# Fitting a nanobody to an acyltransferase

How does a binder grip a surface that mixes acidic and basic side chains with a few greasy ones? Burying a charged group costs it its water, so the binder must supply polar partners while covering the nonpolar spots. The target here is an acyltransferase from the Terrabacteria group.

Target: MTKKFWYILYLIFGAHLPTSSRFSPAKKIRRFFSRRIVAYQGDNVNIEKNASFTPALKIGDWSGIGINCEVNGPVTIGKYVMMGPEVVIYTSGHNFERTDIPMQQQGSSETKPVFIDDDVWIGRRAIIMPGVHIGKGCVVGAGAVVTKDVPDYCVVGGVPAKILKRREENCNEGE

Starting nanobody: EVQLVESGGGLVQAGGSLRLSCVASGIAKLSRSIAWYRQPPGNERDWVATIHRDDPYYADSVKGRFTVSRDNAKNTLYLQMNSLEPEDTATYYCWDNSKIIWGQGTLVTVSS

Structure prediction before any mutation:
Amino acid sequence: MTKKFWYILYLIFGAHLPTSSRFSPAKKIRRFFSRRIVAYQGDNVNIEKNASFTPALKIGDWSGIGINCEVNGPVTIGKYVMMGPEVVIYTSGHNFERTDIPMQQQGSSETKPVFIDDDVWIGRRAIIMPGVHIGKGCVVGAGAVVTKDVPDYCVVGGVPAKILKRREENCNEGE
Amino acid sequence: EVQLVESGGGLVQAGGSLRLSCVASGIAKLSRSIAWYRQPPGNERDWVATIHRDDPYYADSVKGRFTVSRDNAKNTLYLQMNSLEPEDTATYYCWDNSKIIWGQGTLVTVSS
């Protein structure tokens, strides 16, 4: 059975169920379908009401995709990731460099994967742009537009997102 | 201070192969996610490949020709470049996302 078919079943039987807080069995139903769609799904993943994702998604243990989130293309989500409602993750855009033909005729830009590492908290309505890597232990403020890589243990916010503070002072050393 | 050091660049004929290496200096180790970028002459840096933990990812222009890998015991990131084309001519840089640092670059020139 193809992943496209499983996604159709998810849309019919899973996506529109109440939120997991209002009807706790809904998360088990949605994760049953998502497991057959995504490239990798760890244990105890929570896919919330009306979340959309693609077969290229990898999502680790105890992570979630929030209500009405859109996770587009190859996104890798680590463990213990909290994603608030209405987060949008892009992995491509549209070409616009030529001015001698309409932009709609210039095609999609190159796909650039997004990585969200372990123990990241992404606030409501944040937007993550193509190719962004969010390091472990980061907090992304509500409504932020993240356009650049974020080092481990940083709090970022704003449009475009900037580092607001570091959770561990002087924590830039490698292992 | 941590530095990333690339090596293995040079002049090669179209269709040839090169292997690039990237190591972190001092006691620092390469982070769990390391990438290769390249900057063609007169252009911006373009993403080439990423290895995230053990999973490789590639730009469309290099899929099937380039292979990224890492050797944790040697603390080294590799980029095997096969079937090189003149369009692959660029300075190749190593990028560590966790430390937010670039290497100094190694020049690759592909002649027709």

All structures and outcomes are computed, and none is measured in the lab. Numbering is sequential along each chain, not by an antibody scheme. Each step changes the nanobody and is compared with the baseline, the best design so far. Only improvements carry forward.

## The loops and the target's acidic residues

Problem: Does R to G at position 32, with A to N at 59, leave affinity intact? In CDR1, R32 forms salt bridges with target D117 and D152, while A59 grazes target E110.

Solution: No, predicted affinity drops. G32 has no steady contact, and N59 hydrogen-bonds to target E110 as binder D60 loses its bond there. The missing salt bridges may contribute.

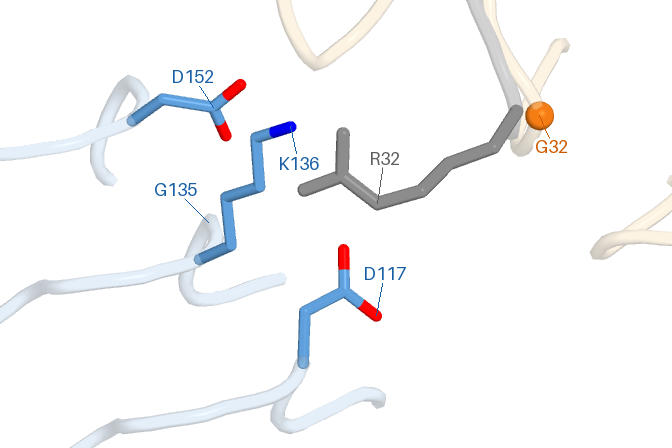
R to G at position 32 near target D117, K136 and D152, with the old side chain gray, the new orange and the target blue. In every panel, a dashed line is a polar contact in that particular model; the text counts only contacts that most of the models share.

Problem: Is R to S at position 53, with K to G at 99, harmful or helpful? In CDR2, R53 pairs with target D118; in CDR3, K99 brushes target N172.

Solution: Very harmful, by prediction. No reliable bound arrangement emerges, so contacts cannot explain it.

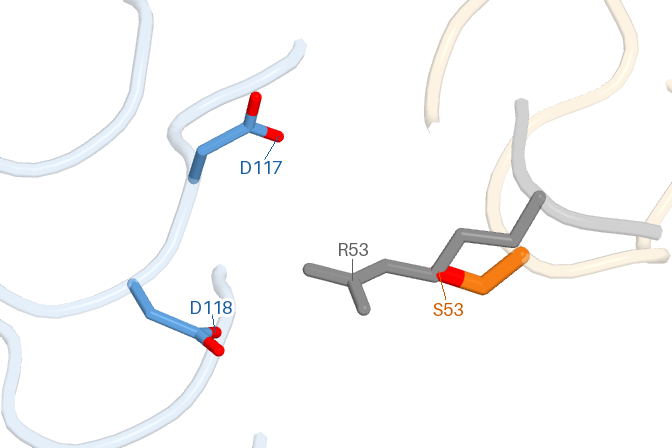
R to S at position 53 near target D117 and D118.

Problem: Could S to F at position 33, with N to K at 97, boost binding? Both original residues hydrogen-bond to target H133, and N97 also bonds to target D149.

Solution: No, predicted binding weakens. K97 makes a salt bridge with target D149 and F33 rests against H133, but the hydrogen bonds to H133 disappear, as does binder R32's bridge to D117. These losses may outweigh the gain.

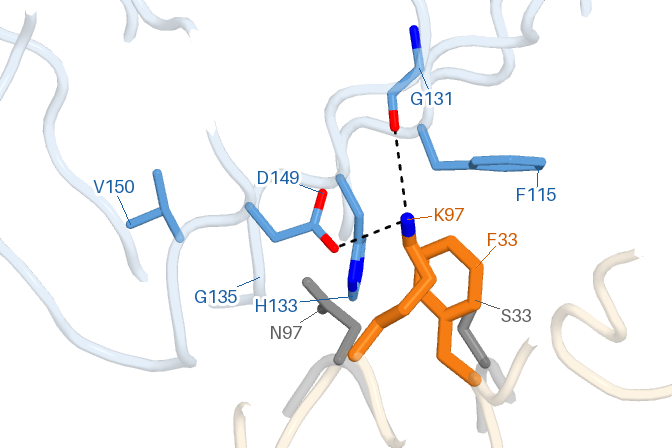
S to F at position 33 and N to K at 97 near target H133 and D149.

Problem: Should I expect H to S at position 52, with W to K at 95, to alter binding? H52 lies against target F115 and hydrogen-bonds to D117; W95 touches and bonds to target D149.

Solution: Yes, for the worse, as modelled. S52 has no steady contact, and K95 pairs with target D149. One salt bridge probably cannot replace two well-fitted rings.

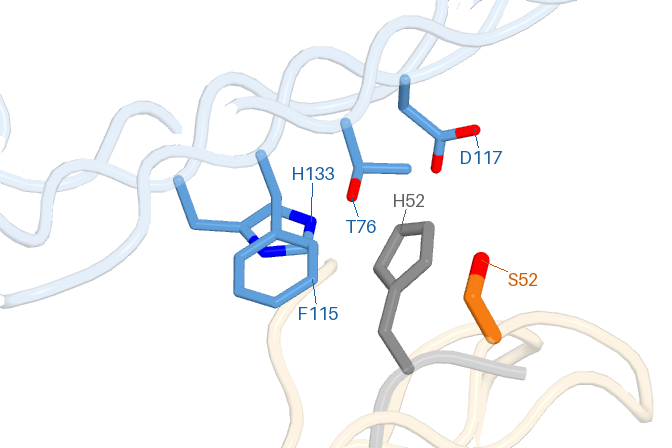
H to S at position 52 near target F115 and D117.

Problem: Does affinity survive R to W at position 53, S to G at 98 and K to G at 99? R53 pairs with target D118, S98 skims target P151 and D152, and K99 brushes target N172.

Solution: No, predicted affinity falls sharply, with no trustworthy complex. Both steps with G99 fare badly, perhaps because glycine loosens CDR3, though neither isolates it.

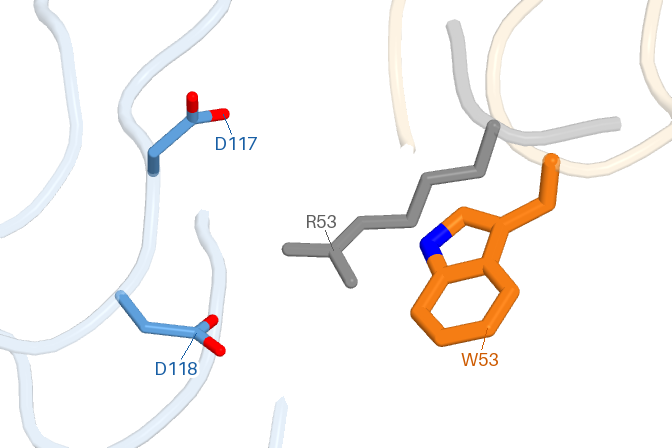
R to W at position 53 near target D117 and D118.

Problem: Are R to N at position 32, D to Y at 55 and Y to F at 57 harmful or helpful? R32 bridges target D117 and D152, and D55 pairs with target K58. Y57 hydrogen-bonds to target K58 and T76 and covers P113 and F115.

Solution: Very harmful, the prediction suggests, and the nanobody's placement becomes uncertain. Removing both partners of target K58 is one possible cause.

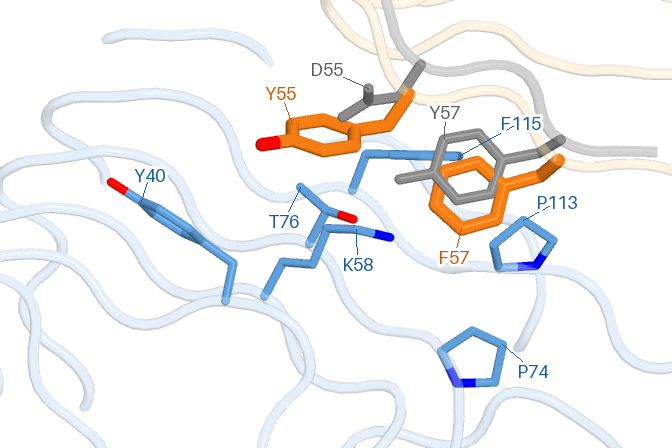
D to Y at position 55 and Y to F at 57 near target K58, T76 and F115.

## Around target H133 and its neighbors

Problem: Could K to R at position 29, with N to R at 97, strengthen binding? K29 has no steady contact, while N97 hydrogen-bonds to target H133 and D149.

Solution: Yes, predicted binding improves, and both changes enter the baseline. R29 stays out of contact. R97 forms a salt bridge with target D149 and backbone-involving hydrogen bonds with G131 and H133. Binder S98 gains a bond to target D152, while R32 withdraws. Arginine's broad, charged tip plausibly serves several partners at once; lysine here, in a different pairing, lacked the H133 bond.

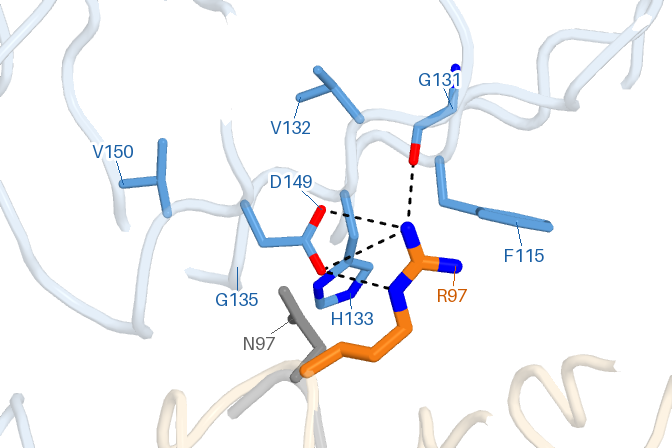
N to R at position 97 near target G131, H133 and D149.

Problem: Should I expect A to G at position 28, R to N at 32 and I to M at 34 to alter binding? None of these CDR1 residues now touches the target steadily.

Solution: Yes, predicted binding improves, and all three carry forward. The new residues make no steady contacts either, and binder W95 loses its packing against target D149, so contacts leave the gain unexplained.

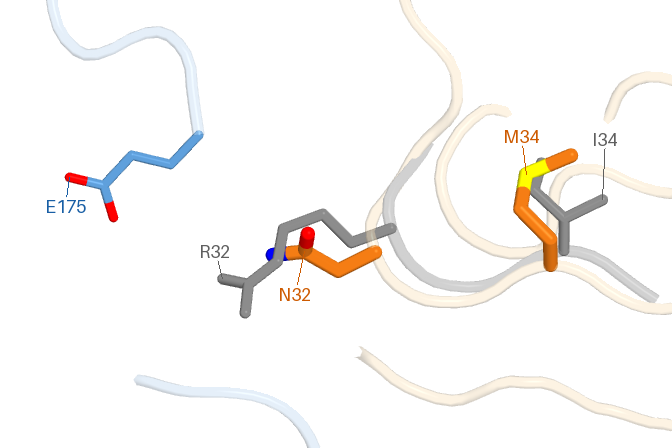
R to N at position 32 and I to M at 34, with target E175.

## The target's F115 patch and D152

Problem: Does Y to R at position 57, with S to G at 98, preserve affinity? Y57 bonds to target K58 and T76 and covers P113 and F115; S98 bonds to target D152 through side chain and backbone.

Solution: No, predicted affinity plunges. R57 still covers the patch but puts positive charge beside target K58, and G98 keeps only the backbone bond. Repulsion and lost hydrogen bonds probably contribute.

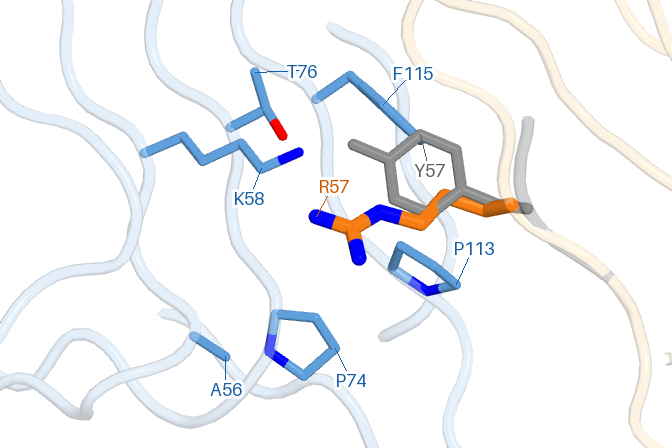
Y to R at position 57 near target K58, P113 and F115.

Problem: Is T to P at position 50, with S to R at 98, harmful or helpful? T50 sits against target F115, and S98 bonds to target D152.

Solution: Strongly harmful, as computed. R98 gains salt bridges with target D117 and D152, but binder P50 and Y57 both lose F115, and H52 loses its bond to D117. Proline may distort CDR2, or arginine may crowd it.

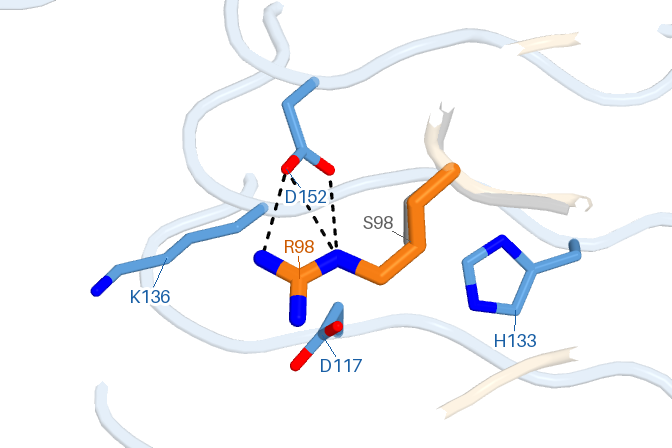
S to R at position 98 near target D117, H133 and D152.

## The edges and center of the interface

Problem: Could R to Y at position 53, with D to G at 54, boost binding? R53 pairs with target D118, and D54 has no steady contact.

Solution: Yes, predicted binding rises, and both join the baseline. Y53 only grazes target D117 and G54 makes no steady contact, but binder S33 regains its bond to H133 and W95 its packing on D149. The loop may settle better, and the D118 bridge appears dispensable.

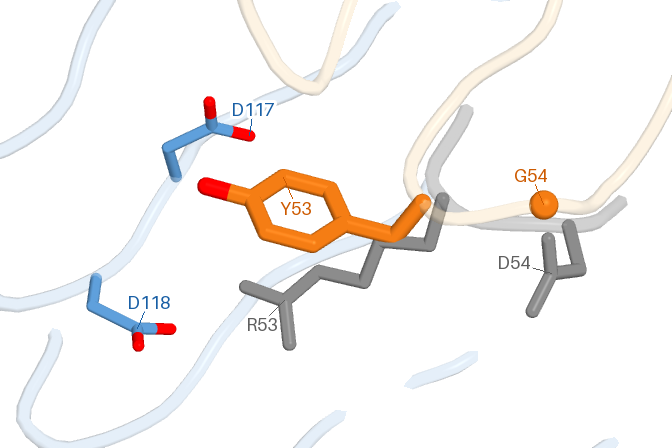
R to Y at position 53 and D to G at 54 near target D117 and D118.

Problem: Should I expect M to V at position 34, with I to A at 100, to alter binding? M34 has no steady contact; I100 lies across target D149, V150 and P151.

Solution: No, predicted binding stays about level, and the baseline stands. V34 remains out of contact and A100 touches only target P151, suggesting the wider packing adds little.

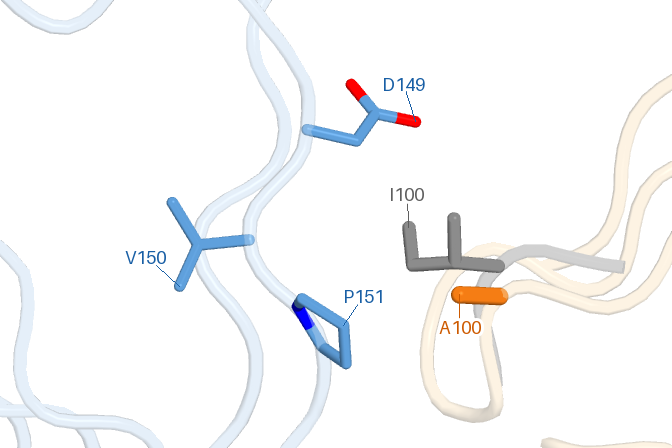
I to A at position 100 near target D149, V150 and P151.

Problem: Do S to L at position 33, H to L at 52 and A to K at 59 leave affinity intact? S33 bonds to target H133, H52 engages target F115 and D117, and A59 grazes target E110.

Solution: No, predicted affinity drops steeply, without a dependable complex. Leucine side chains cannot hydrogen-bond, which may leave target H133 and D117 short of partners.

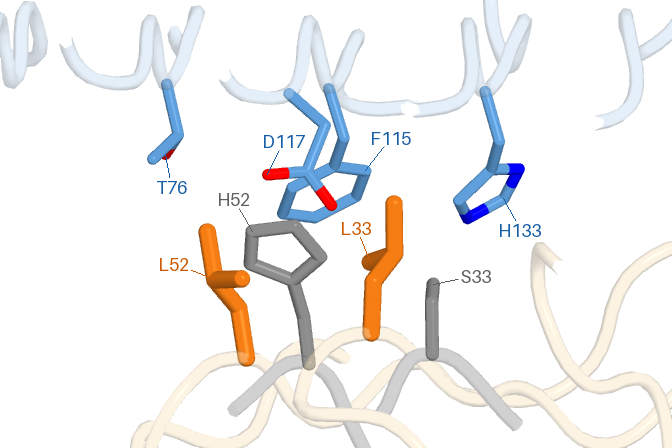
S to L at position 33 and H to L at 52 near target F115, D117 and H133.

Problem: Is Y to F at position 57, with S to H at 98, harmful or helpful? Y57 bonds to target K58 and covers P113 and F115; S98 bonds to target D152.

Solution: Markedly harmful, by prediction. F57 keeps the packing but lacks the hydroxyl for target K58. H98 bonds to target D117 and D152 but gives up the backbone pairing. Either loss could matter.

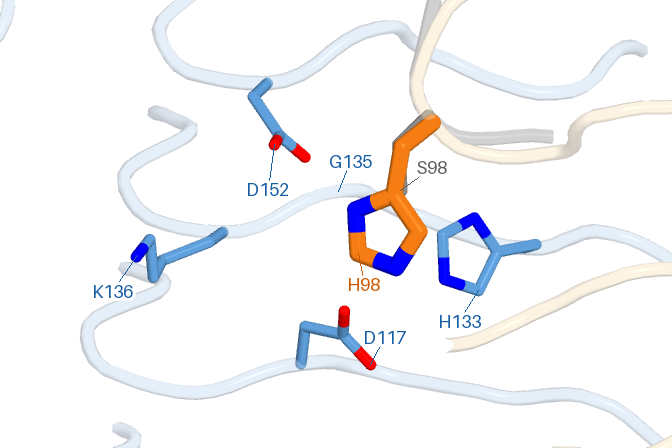
S to H at position 98 near target D117, H133 and D152.

Problem: Could M to I at position 34, with I to G at 100, boost binding? M34 has no steady contact, and I100 spans target D149 to P151.

Solution: No, predicted binding holds roughly steady, so neither is kept. I34 makes no steady contact and G100 just brushes target P151, again suggesting tolerant positions.

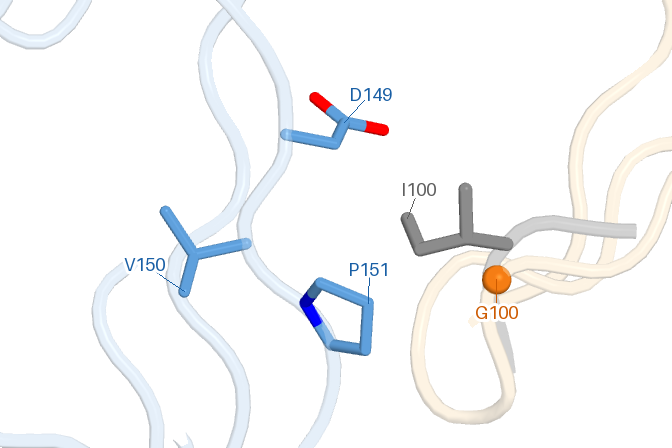
I to G at position 100 near target D149, V150 and P151.

## What this target wants

The best design carries G28, R29, N32, M34, Y53, G54 and R97. Its modelled interface is confident, and its predicted binding is far better than at the start.

Final nanobody: EVQLVESGGGLVQAGGSLRLSCVASGIGRLSNSMAWYRQPPGNERDWVATIHYGDPYYADSVKGRFTVSRDNAKNTLYLQMNSLEPEDTATYYCWDRSKIIWGQGTLVTVSS

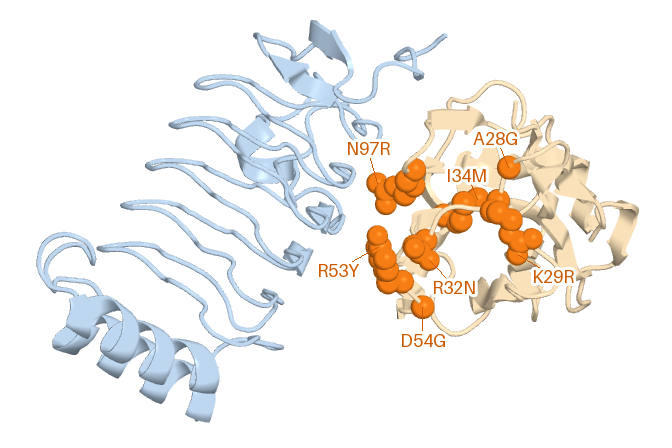
The final complex, with the target pale blue, the nanobody pale orange and changed side chains as orange spheres.

The predictions favor covering target P113 and F115 with side chains that also offer polar groups: binder T50, H52 bonding to D117, and Y57 bonding to K58. Framework W47 and D60 extend this surface along target P113 and E110.

Around target H133, D149 and D152, they favor small hydroxyl side chains at binder positions 33 and 98, tryptophan at 95 and arginine at 97. Binder positions 34 and 100 tolerate the alternatives tried.

They disfavor stripping hydrogen-bonding groups from binder positions 33, 52 and 57, placing positive charge beside target K58, and introducing proline at 50 or glycine at 98 or 99. Every step combines changes, so these assignments remain inferences. Still, new salt bridges repeatedly fail to make up for lost packing and hydrogen bonds in these models.